The target is an archaeal uridylate kinase.

Target sequence: MKIVIKIGGSLIQPGEEIDLELVSKYAEIIRRLKREGHQLVIVVGGGVIARKYIEAMRKLEAPESICDLLGIKITRLNAYILISAVGDDVYPKVPESLEEAISVFSMGKIVVMGGLQPGQSTNAVAALLAESIRADILVNATTVDGVYTAPPETPGAKKLAQVTTEQLMEIMRSSTEFKAGEYRLFDPLAILIVRRAKLLVKIVDGRNPQNVLKAIKGEKVGTTIIP

Starting nanobody, numbered sequentially along the chain: EVQLQASGGGFVQPGGSLRLSCAASGYTIRFLPMGWFRQAPGKEREFVSAIANIDGTDTYYADSVKGRFTISRDNSKNTVYLQMNSLRAEDTATYYCAPYVIDDPIRSPENYGYWGQGTQVTVSS

The predicted pose of the binder on its target:
Amino acid sequence: MKIVIKIGGSLIQPGEEIDLELVSKYAEIIRRLKREGHQLVIVVGGGVIARKYIEAMRKLEAPESICDLLGIKITRLNAYILISAVGDDVYPKVPESLEEAISVFSMGKIVVMGGLQPGQSTNAVAALLAESIRADILVNATTVDGVYTAPPETPGAKKLAQVTTEQLMEIMRSSTEFKAGEYRLFDPLAILIVRRAKLLVKIVDGRNPQNVLKAIKGEKVGTTIIP
Amino acid sequence: EVQLQASGGGFVQPGGSLRLSCAASGYTIRFLPMGWFRQAPGKEREFVSAIANIDGTDTYYADSVKGRFTISRDNSKNTVYLQMNSLRAEDTATYYCAPYVIDDPIRSPENYGYWGQGTQVTVSS
Repeated sequence: MKIVIKIGGSLIQPGEEIDLELVSKYAEIIRRLKREGHQLVIVVGGGVIARKYIEAMRKLEAPESICDLLGIKITRLNAYILISAVGDDVYPKVPESLEEAISVFSMGKIVVMGGLQPGQSTNAVAALLAESIRADILVNATTVDGVYTAPPETPGAKKLAQVTTEQLMEIMRSSTEFKAGEYRLFDPLAILIVRRAKLLVKIVDGRNPQNVLKAIKGEKVGTTIIP
Repeated sequence: EVQLQASGGGFVQPGGSLRLSCAASGYTIRFLPMGWFRQAPGKEREFVSAIANIDGTDTYYADSVKGRFTISRDNSKNTVYLQMNSLRAEDTATYYCAPYVIDDPIRSPENYGYWGQGTQVTVSS
């Protein structure tokens, strides 16, 4: 299969320390999927350190586009950590353009990358890669176990087994004032790309990396986004 | 709008067979857990069968239909089937297919959505 895996940066760096145990578990899963004959692109987010740097830049009154550039650089640092953990079958550089990533993928190497452009989330980057390589699945490994009808702390909130792109857009709009930190599962740009490309997307709890394998096997896990 | 179309119902004698189909236009069902339910007049909608995984190996059946009904899927045709063998008068109902929407017990109709029109199955001598 052609697989794109988005690994949330908060999984790699949940606090001040890098979670090397979890990084090692993801590296093993990536090597296993490669040995099984899958073609892989991994997109990594920024995590806690990206937020710290962006907050500092905002206090210095930097424009948002410059803050975004710094965030991108931090996602690429996280990508290098994962490249080092995976080892031999991975392209040893973080691609900085869509064209470079597609070229490396066509050579049969594992691609590990971060952000591309200011104003784009790593969710949108993962969706763009999935569209460009005609991926069979995009697995979004995050710090929640799926999409809920309202923020999980809300009374009566239910975990959804599946959600349409229209429903997801409405859930994200109505949740604009939820607690900082992490109900932001997919931004509008990422949702639009998923819809236009008719991508299969599964959102899973990435704190258990086995959930990525379950999603790829087509098992009932997390939430499926229906384009 | 999502639209699910159940078809293949009809009149059949006891002991007979029917094959129901569930198809969707403009909506990919091949990645979704899918269920069959039935409702006789004056009764609540009851669980018949579900198919939970993409390759069709994770299946569920109500005790009343186990061994007689087989759920399957053809993902190239975006279709789910219910093969009904050894039909009985008590199988008479409108049969519905629906995708699994809420991540709670797979046998409960409250956890399914996008209910379309059903197909009538009548088992009578």

All structures and effects on binding described here come from computed models of the complex, not from measurements.

Mutant P33H/A52L/P105D is predicted to be affinity-enhancing. In the binder's CDR1, Pro33 rests only against target Lys220, whereas His33 also reaches Ala161 and Gln162 and makes a backbone hydrogen bond to Gln162. In CDR2, Leu52 packs against Lys220, which alanine only grazes. Position 105 in CDR3 has no steady contact either way. The wider coverage probably outweighs some packing lost by binder Leu32 and Tyr100, though no single edit can take the credit. This mutant becomes the parent sequence.

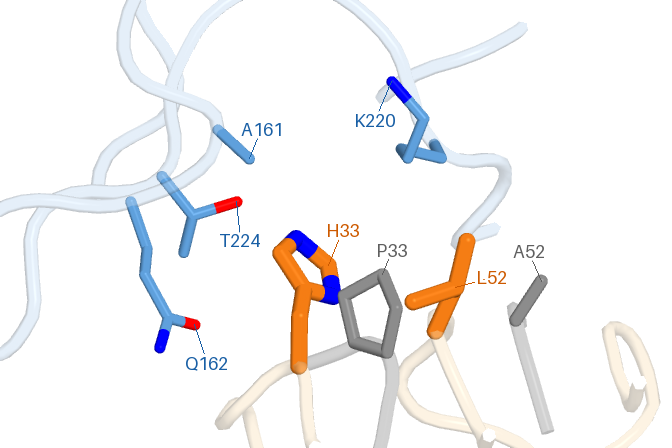
P33H and A52L beside Ala161, Gln162 and Lys220, with old side chains gray, new ones orange and target residues blue. The close-ups each come from a single predicted structure, whose polar contacts are dashed; the description keeps to bonds found in a majority of the models.

If we introduce L32I/D103T, we expect looser binding. Leucine and isoleucine at CDR1 position 32 both contact target Ile226. In CDR3, Asp103 forms salt bridges with target Lys159 and Lys220, and neutral threonine trades these for hydrogen bonds to the backbone of Lys159 through Ala161. That is probably a poor exchange between two positive charges, and the parent sequence stays.

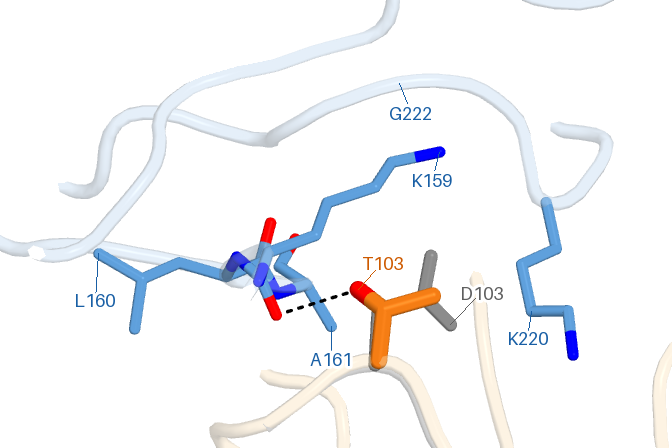
D103T with target Lys159, Leu160, Ala161 and Lys220.

Predicted affinity after L52W/I102L is reduced. Trp52 lies against target Lys220 as leucine does, and CDR3 Leu102 keeps isoleucine's contact with target Lys158. Binder Ile54 loses its packing on target Gly218, perhaps because the bulky indole shifts CDR2, but other contacts appear elsewhere and the cause remains unclear. Neither edit is kept.

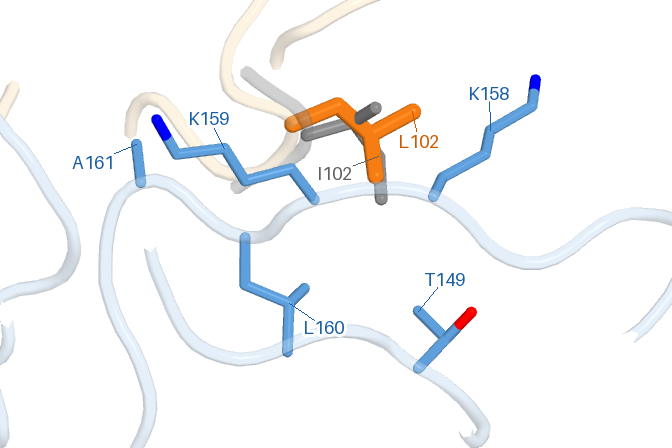
I102L with target Thr149, Lys158 and Leu160.

The V101L/D103N mutant is modelled to engage the target far less strongly than the parent sequence does. CDR3 Leu101 retains valine's main-chain hydrogen bond with target Ala161. Asn103 has nearly the shape of aspartate but no charge, so both salt bridges disappear and a hydrogen bond to target Lys220 takes their place. As with threonine, the missing charge is a likely cause, although the leucine may contribute.

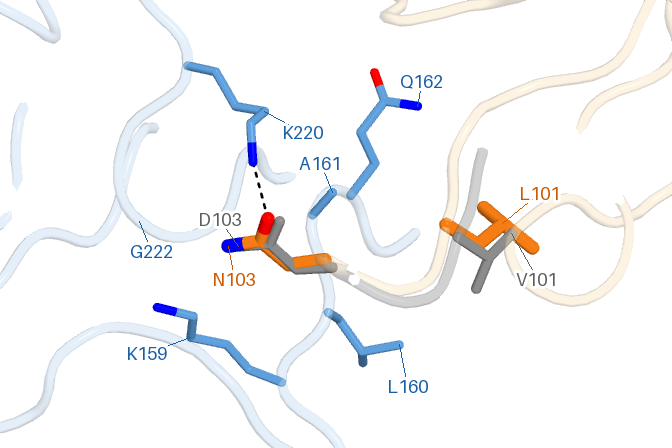
V101L and D103N with target Lys159, Ala161 and Lys220.

Mutant Y27R/Y100R/I102V is predicted to be strongly affinity-lowering. CDR1 Tyr27 packs on target Thr164 and Ile226, while arginine instead finds a salt bridge with Glu166 and the backbone of Pro227. In CDR3, Arg100 and Val102 preserve the old contacts, yet binder Asp103 loses its bridge to target Lys220. Added positive charge plausibly suits this lysine-rich surface poorly, and we keep the parent sequence.

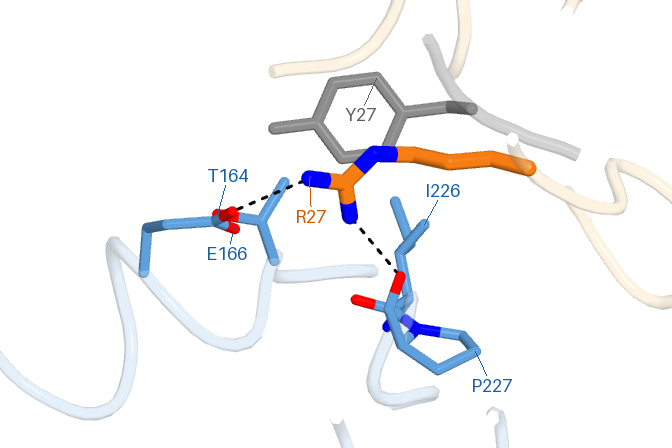
Y27R with target Thr164, Glu166, Ile226 and Pro227.

With N53D/D55N, we expect to see tighter binding. These edits move a negative charge within CDR2. Position 53 stays at the fringe of the target's Gly218 loop, while Asn55 donates a hydrogen bond to the backbone of target Lys217, which Asp55 hardly reaches. An amide can serve a backbone carbonyl in a way that a carboxylate cannot, which may explain part of the gain. Binder Phe31 also leaves target Leu200 for Gln162, Thr164 and Ile226, as Tyr27 gives up its packing. Both edits join the parent sequence.

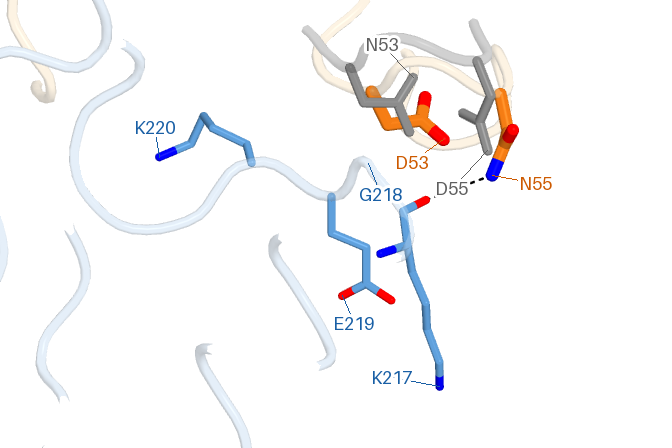
N53D and D55N along target Lys217, Gly218, Glu219 and Lys220.

After D53E/I102M, computed affinity is reduced. The longer Glu53 forms a salt bridge with target Lys202 and packs along Gly218 to Lys220, while Met102 adds target Thr149 and Leu160 to its Lys158 contact. However, binder His33 loses a hydrogen bond to target Thr224, and binder Ile54 loses its main-chain bond with Gly218. The extra reach may come at the expense of the neighbours' fit, and the edits are dropped.

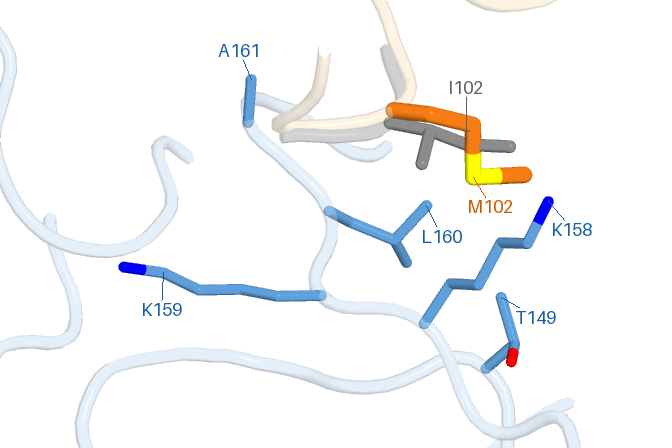
I102M with target Thr149, Lys158 and Leu160.

The V101P/D103S/Y114G mutant is predicted to bind much more weakly than the parent sequence. No reliable bound arrangement emerges, so we can reason only from the old contacts. Proline lacks the amide hydrogen that Val101 may use to pair with target Ala161, and serine removes the charge facing Lys159 and Lys220. Binder Tyr114 only brushes the target, although glycine there could loosen CDR3.

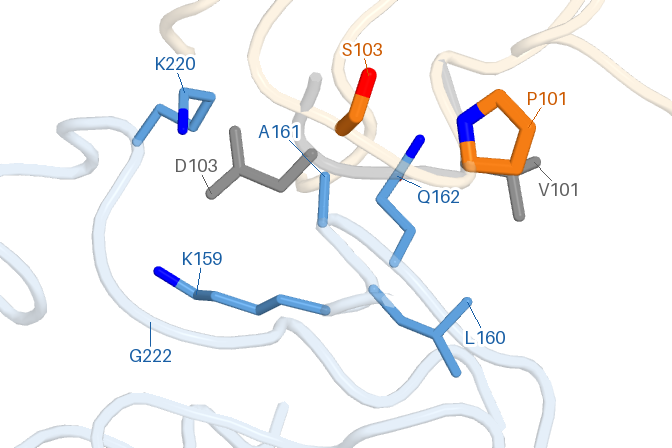
V101P and D103S laid onto the earlier design's pose, near target Lys159, Ala161 and Lys220.

Mutant F31Y/L52E is classed by the prediction as strongly affinity-lowering. Again the model cannot place the binder with confidence. Tyrosine adds a hydroxyl to a ring that packs on target Gln162, Thr164 and Ile226, and glutamate puts a charge where Leu52 lies against Lys220. Either could disrupt nonpolar packing, since much of a lysine side chain is hydrocarbon. The parent sequence is unchanged.

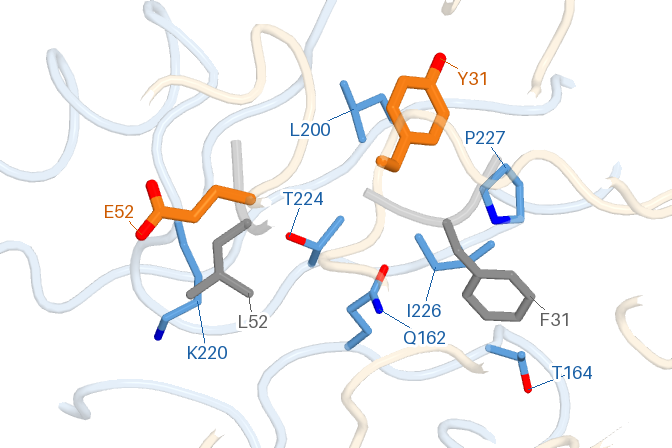
F31Y and L52E laid onto the earlier design's pose, near target Gln162, Thr164, Lys220 and Ile226.

If we introduce I54M/D104E, the model gives tighter binding. In CDR2, Met54 gives up isoleucine's packing and main-chain bond with target Gly218. In CDR3, Asp104 has no steady contact in the parent sequence, whereas glutamate, one methylene longer, packs against target Lys158 and forms a salt bridge with it. That bridge is the more evident explanation, though the edits are not tested apart. Both are carried forward, and in the new parent sequence binder Asp53 pairs with target Lys202 while Asn55 bonds to the Gly218 backbone.

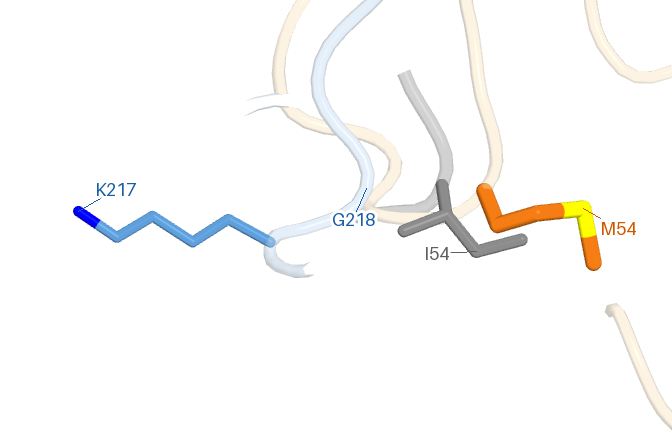
I54M beside target Lys217 and Gly218.

Predicted affinity after I29W/N55W/V101W is sharply reduced. CDR1 Trp29 moves from isoleucine's partner, target Ile226, to Pro227. Trp55 packs on target Lys217 and Gly218 but forfeits asparagine's hydrogen bond. Trp101 keeps the bond to target Ala161 and spreads over Gln162, Val163 and Gln167. Binder Phe31 and Tyr100 both lose some packing, suggesting that the large rings disturb the existing fit. None is kept.

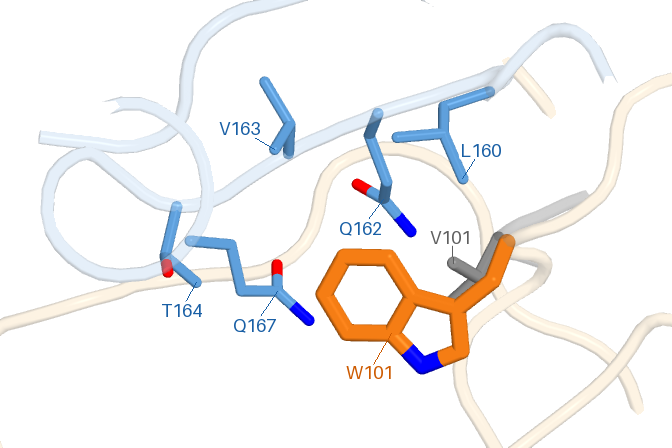
V101W with target Gln162, Val163, Thr164 and Gln167.

The F31M/D53G/Y100Q mutant is expected to engage the target less strongly than the parent sequence does. Met31 holds none of phenylalanine's contacts steadily, and Gly53 cannot bridge to target Lys202. Gln100 replaces tyrosine's packing on target Lys220 with a hydrogen bond. Losses in all three loops probably add up, and the parent sequence stands.

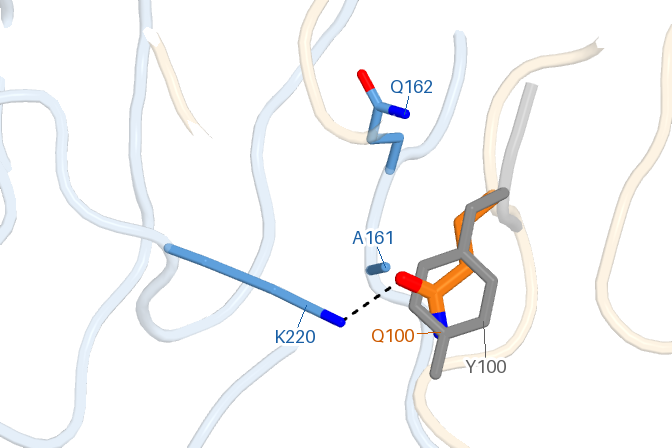
Y100Q with target Ala161, Gln162 and Lys220.

Mutant L32P/N55L/I102L is computed to be strongly affinity-lowering. Pro32 packs on target Thr224 and Ile226 but loses leucine's backbone hydrogen bond to Gln162, and Leu55 loses asparagine's bond to Gly218. Leu102 still touches target Lys158, but the neighbouring Glu104 no longer forms its salt bridge. These missing polar links likely account for the drop, and the edits are discarded.

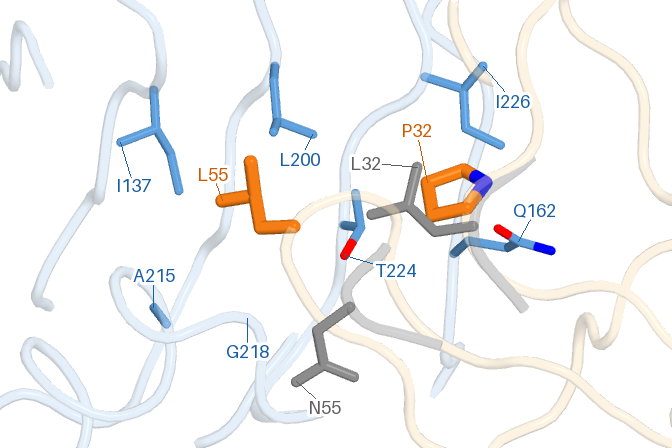
L32P and N55L with target Gln162, Gly218, Thr224 and Ile226.

If we introduce R30S/Y114L, we expect roughly steady binding. CDR1 Arg30 only grazes target Ile226, CDR3 Tyr114 only grazes Thr164 and Gln167, and neither replacement makes a lasting contact. Binder Phe31 shifts to target Leu200 and Pro227 as Tyr27 takes up Ile226. The two edited positions appear peripheral, and the parent sequence is retained.

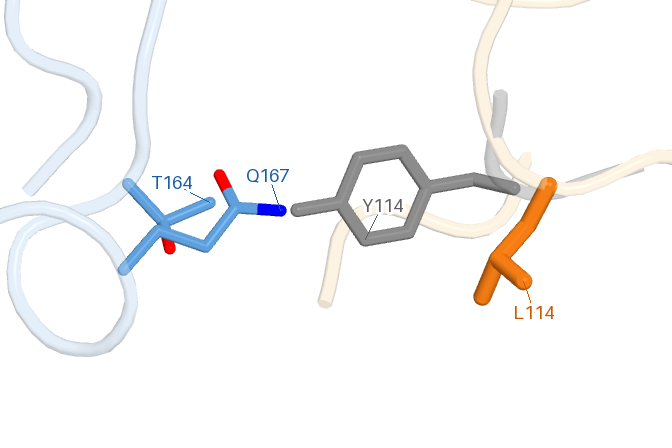
Y114L near target Thr164 and Gln167.

The best design overall carries P33H/A52L/N53D/I54M/D55N/D104E/P105D. It has a confidently modelled interface and is predicted to bind far better than the starting nanobody.

Final sequence: EVQLQASGGGFVQPGGSLRLSCAASGYTIRFLHMGWFRQAPGKEREFVSAILDMNGTDTYYADSVKGRFTISRDNSKNTVYLQMNSLRAEDTATYYCAPYVIDEDIRSPENYGYWGQGTQVTVSS

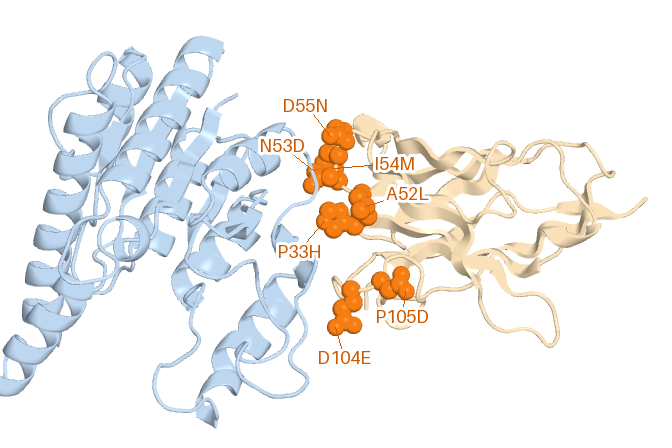
The whole final complex, with the target pale blue, the binder pale orange and side chains that differ from the start as orange spheres.

For this target, the predictions favor acidic side chains placed to meet its lysines: binder Asp103 between Lys159 and Lys220, Glu104 at Lys158, and Asp53 at Lys202. They also favor main-chain hydrogen bonds from binder positions 32, 33, 100, 101 and 103 to the target stretch from Lys159 to Gln162, with Asn55 donating to the backbone near Gly218. Around these links, binder Ile29, Phe31 and Leu32 supply nonpolar packing on the strands bearing target Thr164, Thr224 and Ile226. Binder His33, Leu52 and Tyr100 lie against target Lys220, and Ile102 against Lys158.

Because the edits come in groups, the cautions are inferences. The predictions argue against neutralizing binder position 103, adding arginines at 27 and 100, putting proline at 32 or 101, replacing Phe31 or Leu52 with more polar residues, and crowding the interface with tryptophans. Positions 30 and 114 appear to tolerate change.